# Side-chain changes in a minibinder against a Yersinia DUF2513 protein

The target was a DUF2513 domain-containing protein from Yersinia.

Target sequence: MYQKNPELMHDILVKVTQLGVHDSGISPYQFSPHEPEYVGYQMMCMDDMDLVDAKKSNADDSEIKFDYIIVGLTPAGYEYLANH

Starting binder sequence: NSMVAAAFLIAIGYVGEGNIEELIQKVIDWVKNELVLTEEDRKKFVDRGRNLKEEAKKLPDLSEKDRKELLRQLANQLAGVVLEAAEAQSKMLQ

The predicted pose of the binder on its target:
């Protein structure tokens, strides 16, 4: 079905380092032309790998299966970014 | 210089209130003294680092919740400086 995409995962990690002081986080909708559900799947995998600080969207009205908000990197996330 | 940038990213992952200012200063010194950059880029990244260092001075005056949030934001942004400065050098040397 969906599979891990290392290039997209790297792009997600880099985008977290670009968060400003008042930004709410990184959502699956910010990586066009990739489909948001596919991006959300990558975020779920990254959360499962302990690379990111994420919360699953509490949207009763969420339009995608994997709706995550990423707010930061864990120590493992920084290490992954440093080595990939 | 990618090895130094990688070392900074790893260090940022373990940063705390007690060492964030020192780590920011080490990044500033690396940008000033080690990277090959245009004067415009060097000034830009040094200024961003100095702003982060000034923000870090606010940590002792914040509630525990606000300290954790500011620390996370400082780590994110410092990593951004490291990555962008390393990339700027790479493009200059191409």
């Amino acid at each position: 079905m969906y599979q891990k995409n290392p290039e997209l995962m790297h792009d997600i990690l880099v985008k977290v380092t670009q968060l400003g002081v008042h930004d709410s986080g990184i959502s699956p909708y910010q990586f066009s032309p990739h489909e948001p559900e596919y991006v959300g799947y990558q975020m779920m995998c990254m959360d499962d790998m302990d690379l990111v600080d994420a919360k699953k969207s509490n949207a009763d009205d969420s339009e995608i299966k994997f709706d995550y908000i990423i707010v930061g990197l864990t120590p493992a996330g920084y290490e992954y970014l440093a080595n990939h | 210089n990618s090895m130094v940038a990688a070392a900074f990213l790893i260090a940022i992952g373990y940063v705390g209130e007690g060492n964030i200012e020192e780590l920011i200063q080490k990044v500033i010194d690396w940008v000033k003294n080690e990277l090959v950059l245009t004067e415009e880029d060097r000034k830009k990244f040094v200024d961003r680092g100095r702003n982060l260092k000034e923000e870090a001075k606010k940590l002792p005056d914040l509630s525990e919740k606000d300290r954790k949030e500011l620390l996370r934001q400082l780590a994110n942004q410092l990593a951004g400086v490291v990555l962008e400065a390393a990339e700027a050098q790479s493009k200059m040397l191409q």

All structures and effects described here were predicted by modelling, and none was checked by experiment.

## Helix 1 at target Ala82

A6F, in the binder's first helix, scored below the starting design, which remained the parent. Phe6 packed against target Ala82 as alanine had. Elsewhere, binder Tyr14 gained a hydrogen bond to target Glu79, while binder Ala79 lost its packing on target Tyr78. The ring may have been too bulky to let the helices settle closely.

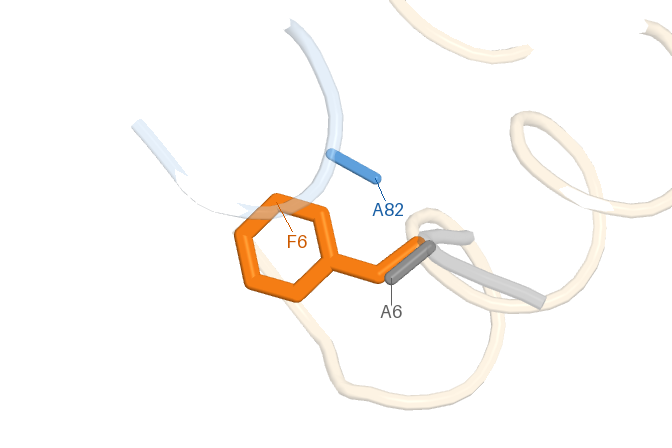
A6F beside target Ala82, with the old side chain in gray, the new one in orange and target residues in blue. Each close-up shows one of several predicted models, with close polar atoms joined by dashes; the text counts only contacts that most of the models share.

A6W was computed to be strongly unfavorable. With tryptophan in place of the alanine that had rested on target Ala82, no reliable binding arrangement emerged. Together with the phenylalanine mutant, this suggested that space at position 6 was tight.

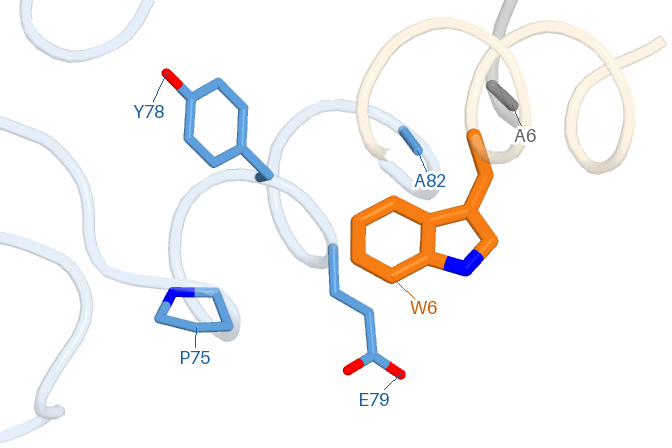
A6W with target Pro75, Tyr78, Glu79 and Ala82.

## Helix 4 and the amino terminus

L74I+Q77S, both in helix 4, far outperformed the parent in silico and replaced it. Leu74 had made no consistent target contact, and Ile74 only grazed target Val21. Gln77 had brushed target Thr17, Leu19 and Val21, whereas the shorter Ser77 hydrogen-bonded to the Leu19 backbone. Binder Glu55 now packed on target Val21, binder Arg72 packed on target Gly72, and binder Gln73 bonded to the backbone of target His22, although binder Asn76 lost its bond to target Tyr78. A smaller residue at 77 may have let the target loop approach, but the two changes could not be credited separately.

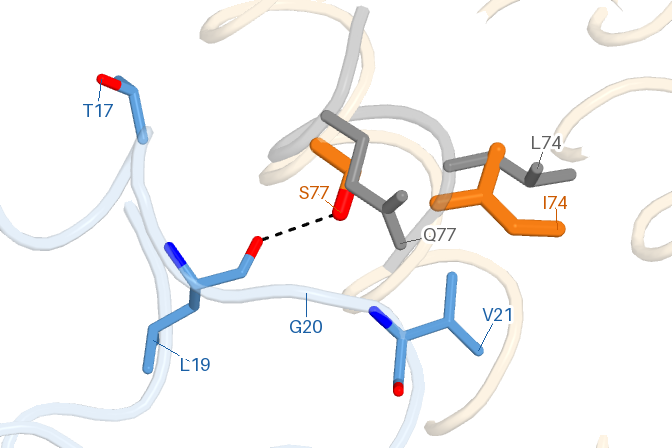
L74I+Q77S with target Thr17, Leu19, Gly20 and Val21.

With N76T, the modelled interface deteriorated sharply. Asn76, in helix 4, had hydrogen-bonded to the backbone of target Val71, while the shorter, branched threonine packed on target Thr17 instead. Binder Arg72 took up a bond to that backbone but lost its packing on target Gly72. Also gone were the contact of binder Glu55 with target Val21 and the bond from the backbone of binder Ala75 to target Tyr78. The asparagine amide probably helped hold the helix in register.

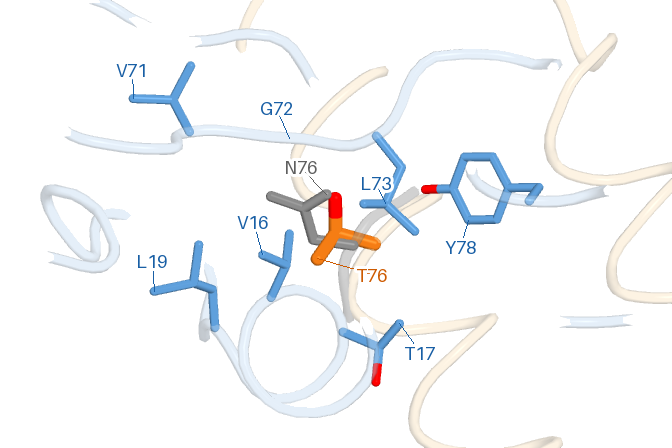
N76T with target Thr17, Val71, Gly72, Leu73 and Tyr78.

Predicted affinity was higher for N1P, which became the new parent. The terminal asparagine had no lasting contact with the target, whereas Pro1 packed against target Ala82. A nonpolar side chain plausibly suited that exposed methyl group better than an amide did.

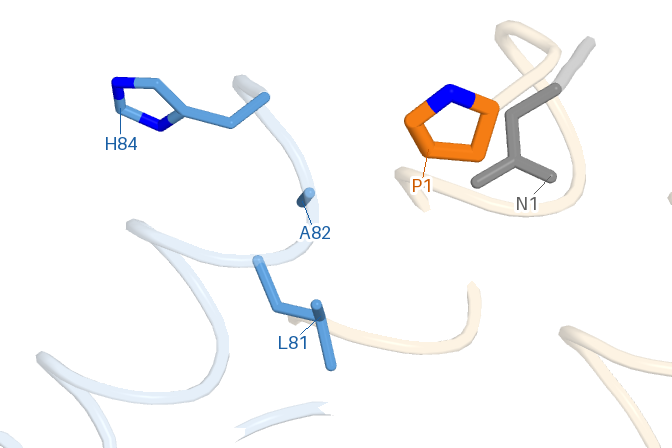
N1P with target Leu81, Ala82 and His84.

S77L+L83I scored far below the parent. In this parent, Ser77 touched target Thr17 and the Leu19–Val21 loop only lightly, and Leu77 likewise just brushed Thr17 and Leu19. Further along helix 4, Leu83 had packed on target Thr17, but Ile83 met target Leu81 instead. Binder Asn76 regained its bond to target Tyr78, yet the same contacts of binder Glu55, Arg72 and Ala75 were lost as with N76T. Either added bulk at 77 or the new branching at 83 could have shifted the helix.

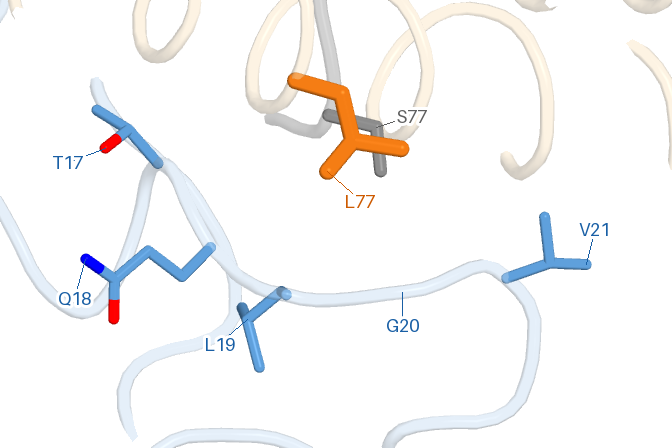
S77L with target Thr17, Gln18, Leu19, Gly20 and Val21.

P1L+A75R scored about level with the parent, which was retained. Leu1 packed on target Ala82 just as proline had, consistent with a preference for a nonpolar group rather than a particular ring. In helix 4, Arg75 preserved the hydrogen bond to target Tyr78, which came from the binder's backbone and needed no specific side chain.

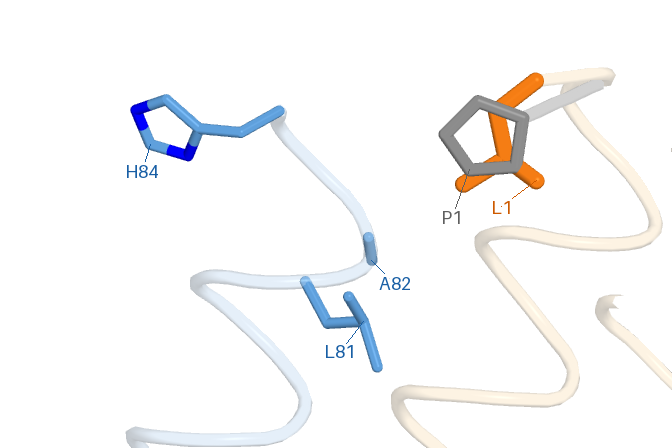
P1L with target Leu81, Ala82 and His84.

## Helix 1 and the margins of the site

Y14E+E69D was computed to be favorable and was carried forward. In helix 1 of the parent, Tyr14 had packed on target Pro75 and hydrogen-bonded to target Glu79, whereas Glu14 held no steady contact. Position 69, in helix 4, made no consistent contact as either glutamate or aspartate. The contacts did not explain the gain, and neither change was tried alone, but the tyrosine's interactions appeared dispensable.

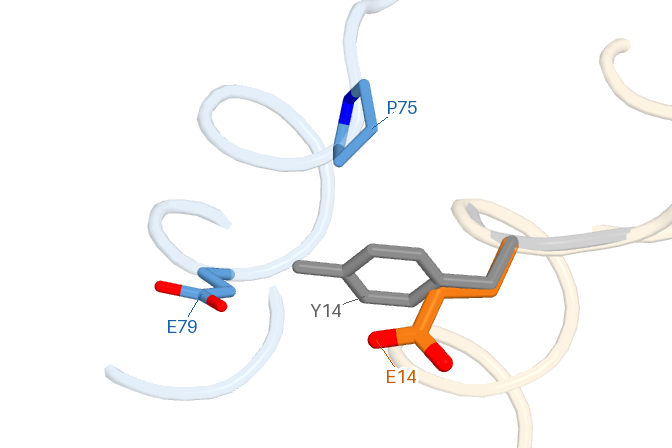
Y14E with target Pro75 and Glu79.

A6M+I10N underperformed the parent in silico. Met6 still lay against target Ala82. Ile10, a turn along helix 1, had packed on target Glu79 and Ala82, while Asn10 only skimmed these residues and Tyr78. Binder Leu9 also lost its packing on target Tyr78. A polar amide at 10 probably weakened this nonpolar face, though crowding at 6 may have contributed as well.

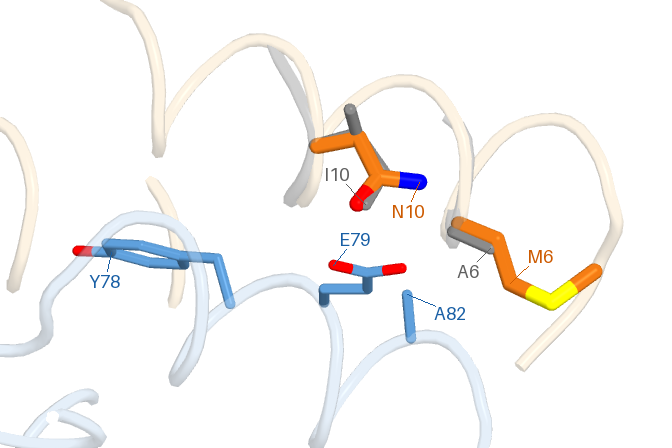
A6M+I10N with target Tyr78, Glu79 and Ala82.

For Q73K+S77Y, predicted affinity was much lower. The model could not place the binder with confidence, so there were no new contacts to interpret. Lysine removed the helix 4 amide that had bonded to the backbone of target His22, and tyrosine put a large ring where serine had sat beside target Thr17 and Leu19. Either change could have disrupted the fit against this loop.

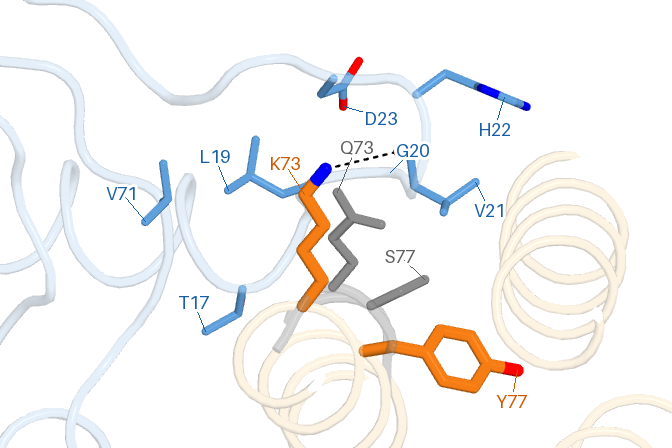
Q73K+S77Y with target Thr17, Leu19, Val21, His22 and Asp23.

E84D left the modelled interface about as good as before and was not adopted. Glu84, in helix 4, had only grazed target Gln18, and the shorter aspartate formed a hydrogen bond to it. Such a bond at the margin may be worth little, because water can satisfy both partners.

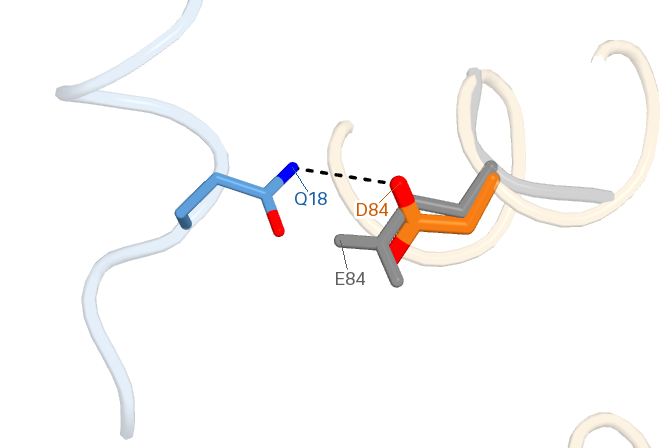
E84D with target Gln18.

E55D+L70I was computed to be roughly neutral, and the parent stayed. Asp55, in helix 3, packed on target Val21 as glutamate had. In helix 4, Leu70 had lightly touched the same valine, and Ile70 brushed both it and target His22. Both changes were conservative and left the contacts largely intact.

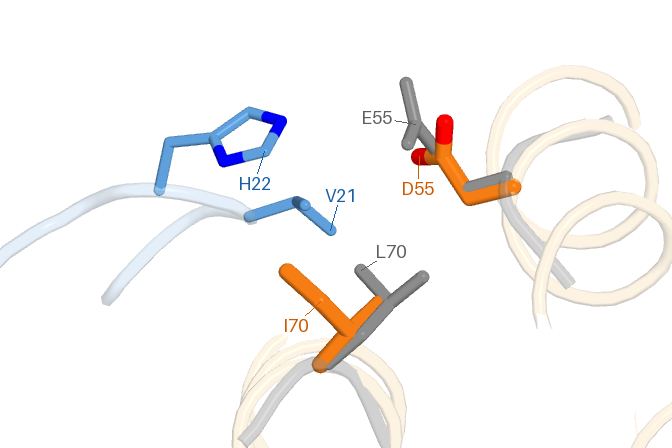
E55D+L70I with target Val21 and His22.

## Helices 3 and 4 between target Val21 and Tyr78

I74L+A79P was computed to be highly unfavorable. The restored Leu74 grazed target Val21 as isoleucine had, and Pro79 kept alanine's packing on target Thr17 and Tyr78. Binder Ser77 even bonded to the backbones of target Leu19 and Val21. However, packing was lost between binder Leu9 and target Tyr78, binder Ile10 and target Glu79, and binder Arg72 and target Gly72. Proline lacks the backbone NH that a helix needs, so distortion of helix 4 was a likely cause, although the change at 74 was not excluded.

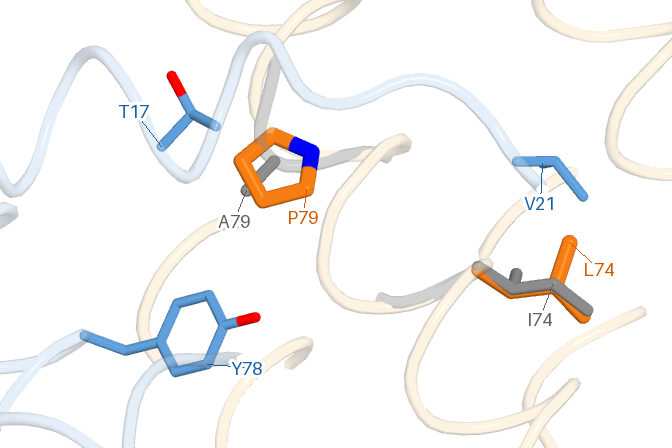
I74L+A79P with target Thr17, Val21 and Tyr78.

N76D scored below the parent. Asp76 gave up asparagine's bond to the backbone of target Val71. In exchange, it bonded to the backbone of target Leu73, packed on that residue, and bonded to target Tyr78 through both its backbone and side chain. Binder Glu55 gained a bond to target His22, while binder Arg72 lost its packing on target Val71. Like threonine, aspartate lacks the side-chain NH2 that can donate to a backbone carbonyl, and partly burying its charge may have offset the new bonds.

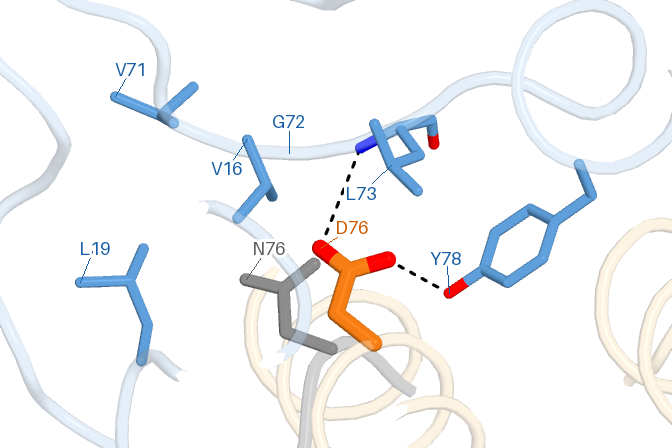
N76D with target Val71, Gly72, Leu73 and Tyr78.

A6M+I74W underperformed the parent in silico by a wide margin. No dependable complex was predicted. In the parent, Ala6 had packed on target Ala82 and Ile74 had only skimmed target Val21. Because the earlier Met6 mutant had still docked, suspicion fell mainly on Trp74, whose bulk may have disturbed the binder's own packing or the approach of the target loop.

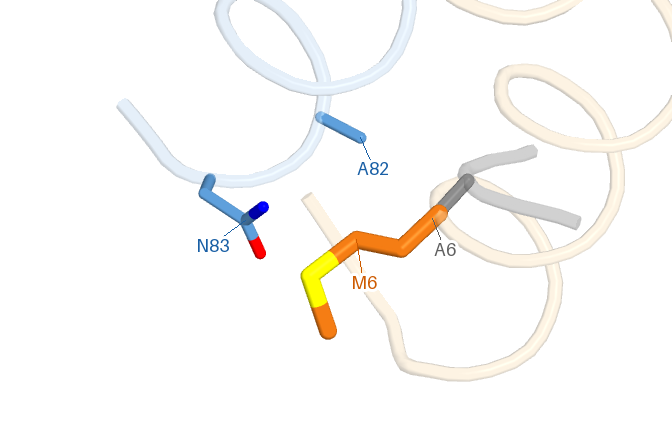
A6M with target Ala82 and Asn83.

The modelled interface deteriorated greatly with L52R. Leu52, in helix 3, had been in slight contact with target Val21, and arginine formed no stable contact. Binder Asn76 gained bonds to target Tyr78, but binder Leu9, Ile10 and Glu55 lost their packing on target Tyr78, Glu79 and Val21, respectively. Such widespread effects suggested that the leucine supported the binder's helical bundle, a role poorly suited to a charged side chain.

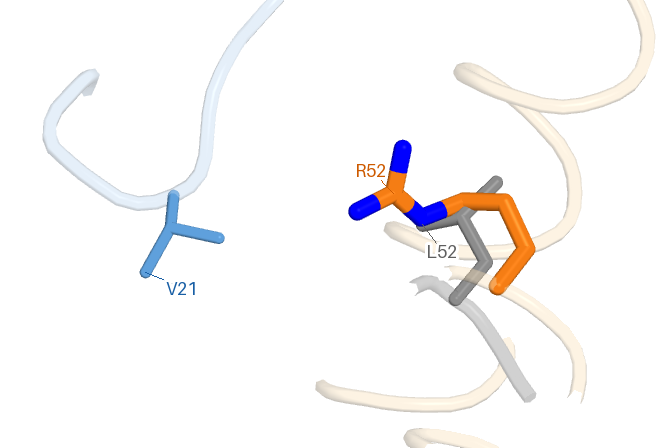
L52R with target Val21.

E55D alone left predicted affinity essentially unchanged and was not kept. Glutamate had packed on target Val21, whereas the shorter aspartate only just reached it, so close packing here seemed to matter little. The result also suggested that L70I had been near neutral in the earlier pairing.

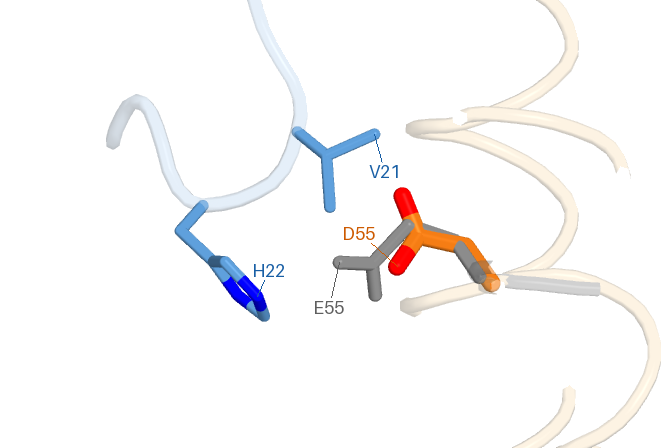
E55D with target Val21 and His22.

A75R by itself performed on a par with the parent in silico and was set aside. Its backbone still bonded to target Tyr78. Binder Leu9 and Ile10 lost their packing on target Tyr78 and Glu79 at no evident cost, so those losses alone probably did not account for the poorer mutants that shared them. P1L, its earlier partner, was by inference also about neutral.

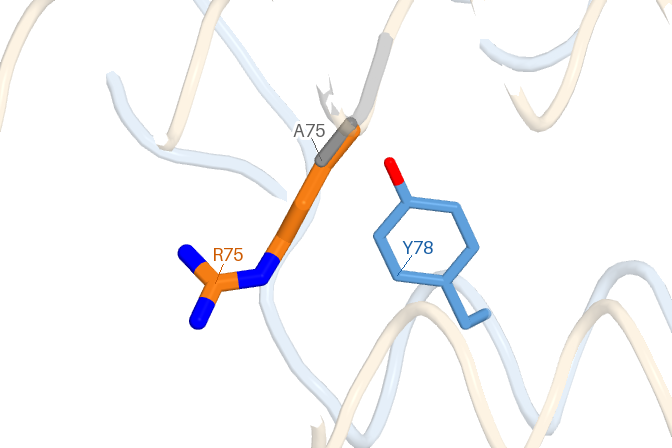
A75R with target Tyr78.

E55Q scored about the same as the parent, which again stood. Gln55 packed on target Val21 as glutamate had, suggesting that the negative charge was unnecessary for this contact.

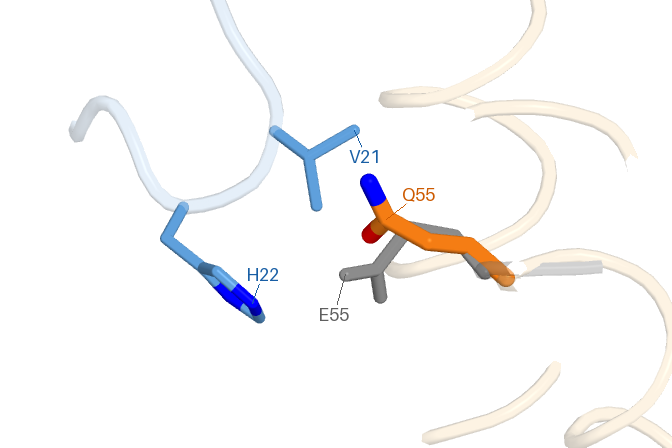
E55Q with target Val21 and His22.

## The resulting interface

The best design combined N1P+Y14E+E69D+L74I+Q77S. It scored far above the starting binder, and its interface was predicted with confidence.

Final binder sequence: PSMVAAAFLIAIGEVGEGNIEELIQKVIDWVKNELVLTEEDRKKFVDRGRNLKEEAKKLPDLSEKDRKDLLRQIANSLAGVVLEAAEAQSKMLQ

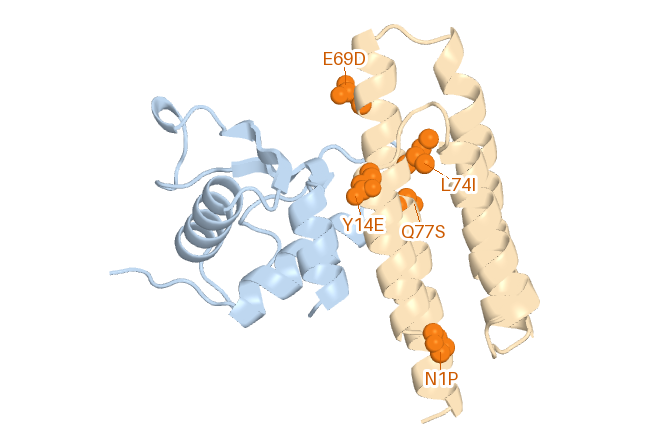
The whole final complex, with the target in pale blue, the binder in pale orange and side chains that differ from the start as orange spheres.

The predictions favored a binder whose helices 1 and 4 fit closely around target Tyr78. On helix 1, Ala6, Leu9, Ile10 and Ile12 formed a nonpolar face against target Tyr78, Glu79, Leu81 and Ala82. Position 6 did best as alanine, and every mutant with a larger residue there fared worse. Proline or leucine was preferred at position 1, although the contact of Pro1 with target Ala82 was not a steady feature of the final model.

On helix 4, the predictions favored amides directed at the target's backbone: Asn76 to target Val71 and, on less direct evidence, Gln73 to target His22. Binder Arg72 packed on target Val71 and Gly72, binder Ala79 on target Thr17 and Tyr78, and binder Leu83 on Thr17. The best combination placed a small serine at 77 and isoleucine at 74, with leucine kept at 52 in helix 3. Positions 55, 75 and 84 tolerated the changes tried.

The predictions argued against aromatic residues at 6, threonine or aspartate at 76, and arginine at 52. Paired changes also cast doubt on a polar residue at 10, tryptophan at 74, bulk at 77 and proline at 79. Overall, they favored compact side chains and intact helices, and extra hydrogen bonds did not by themselves raise predicted affinity.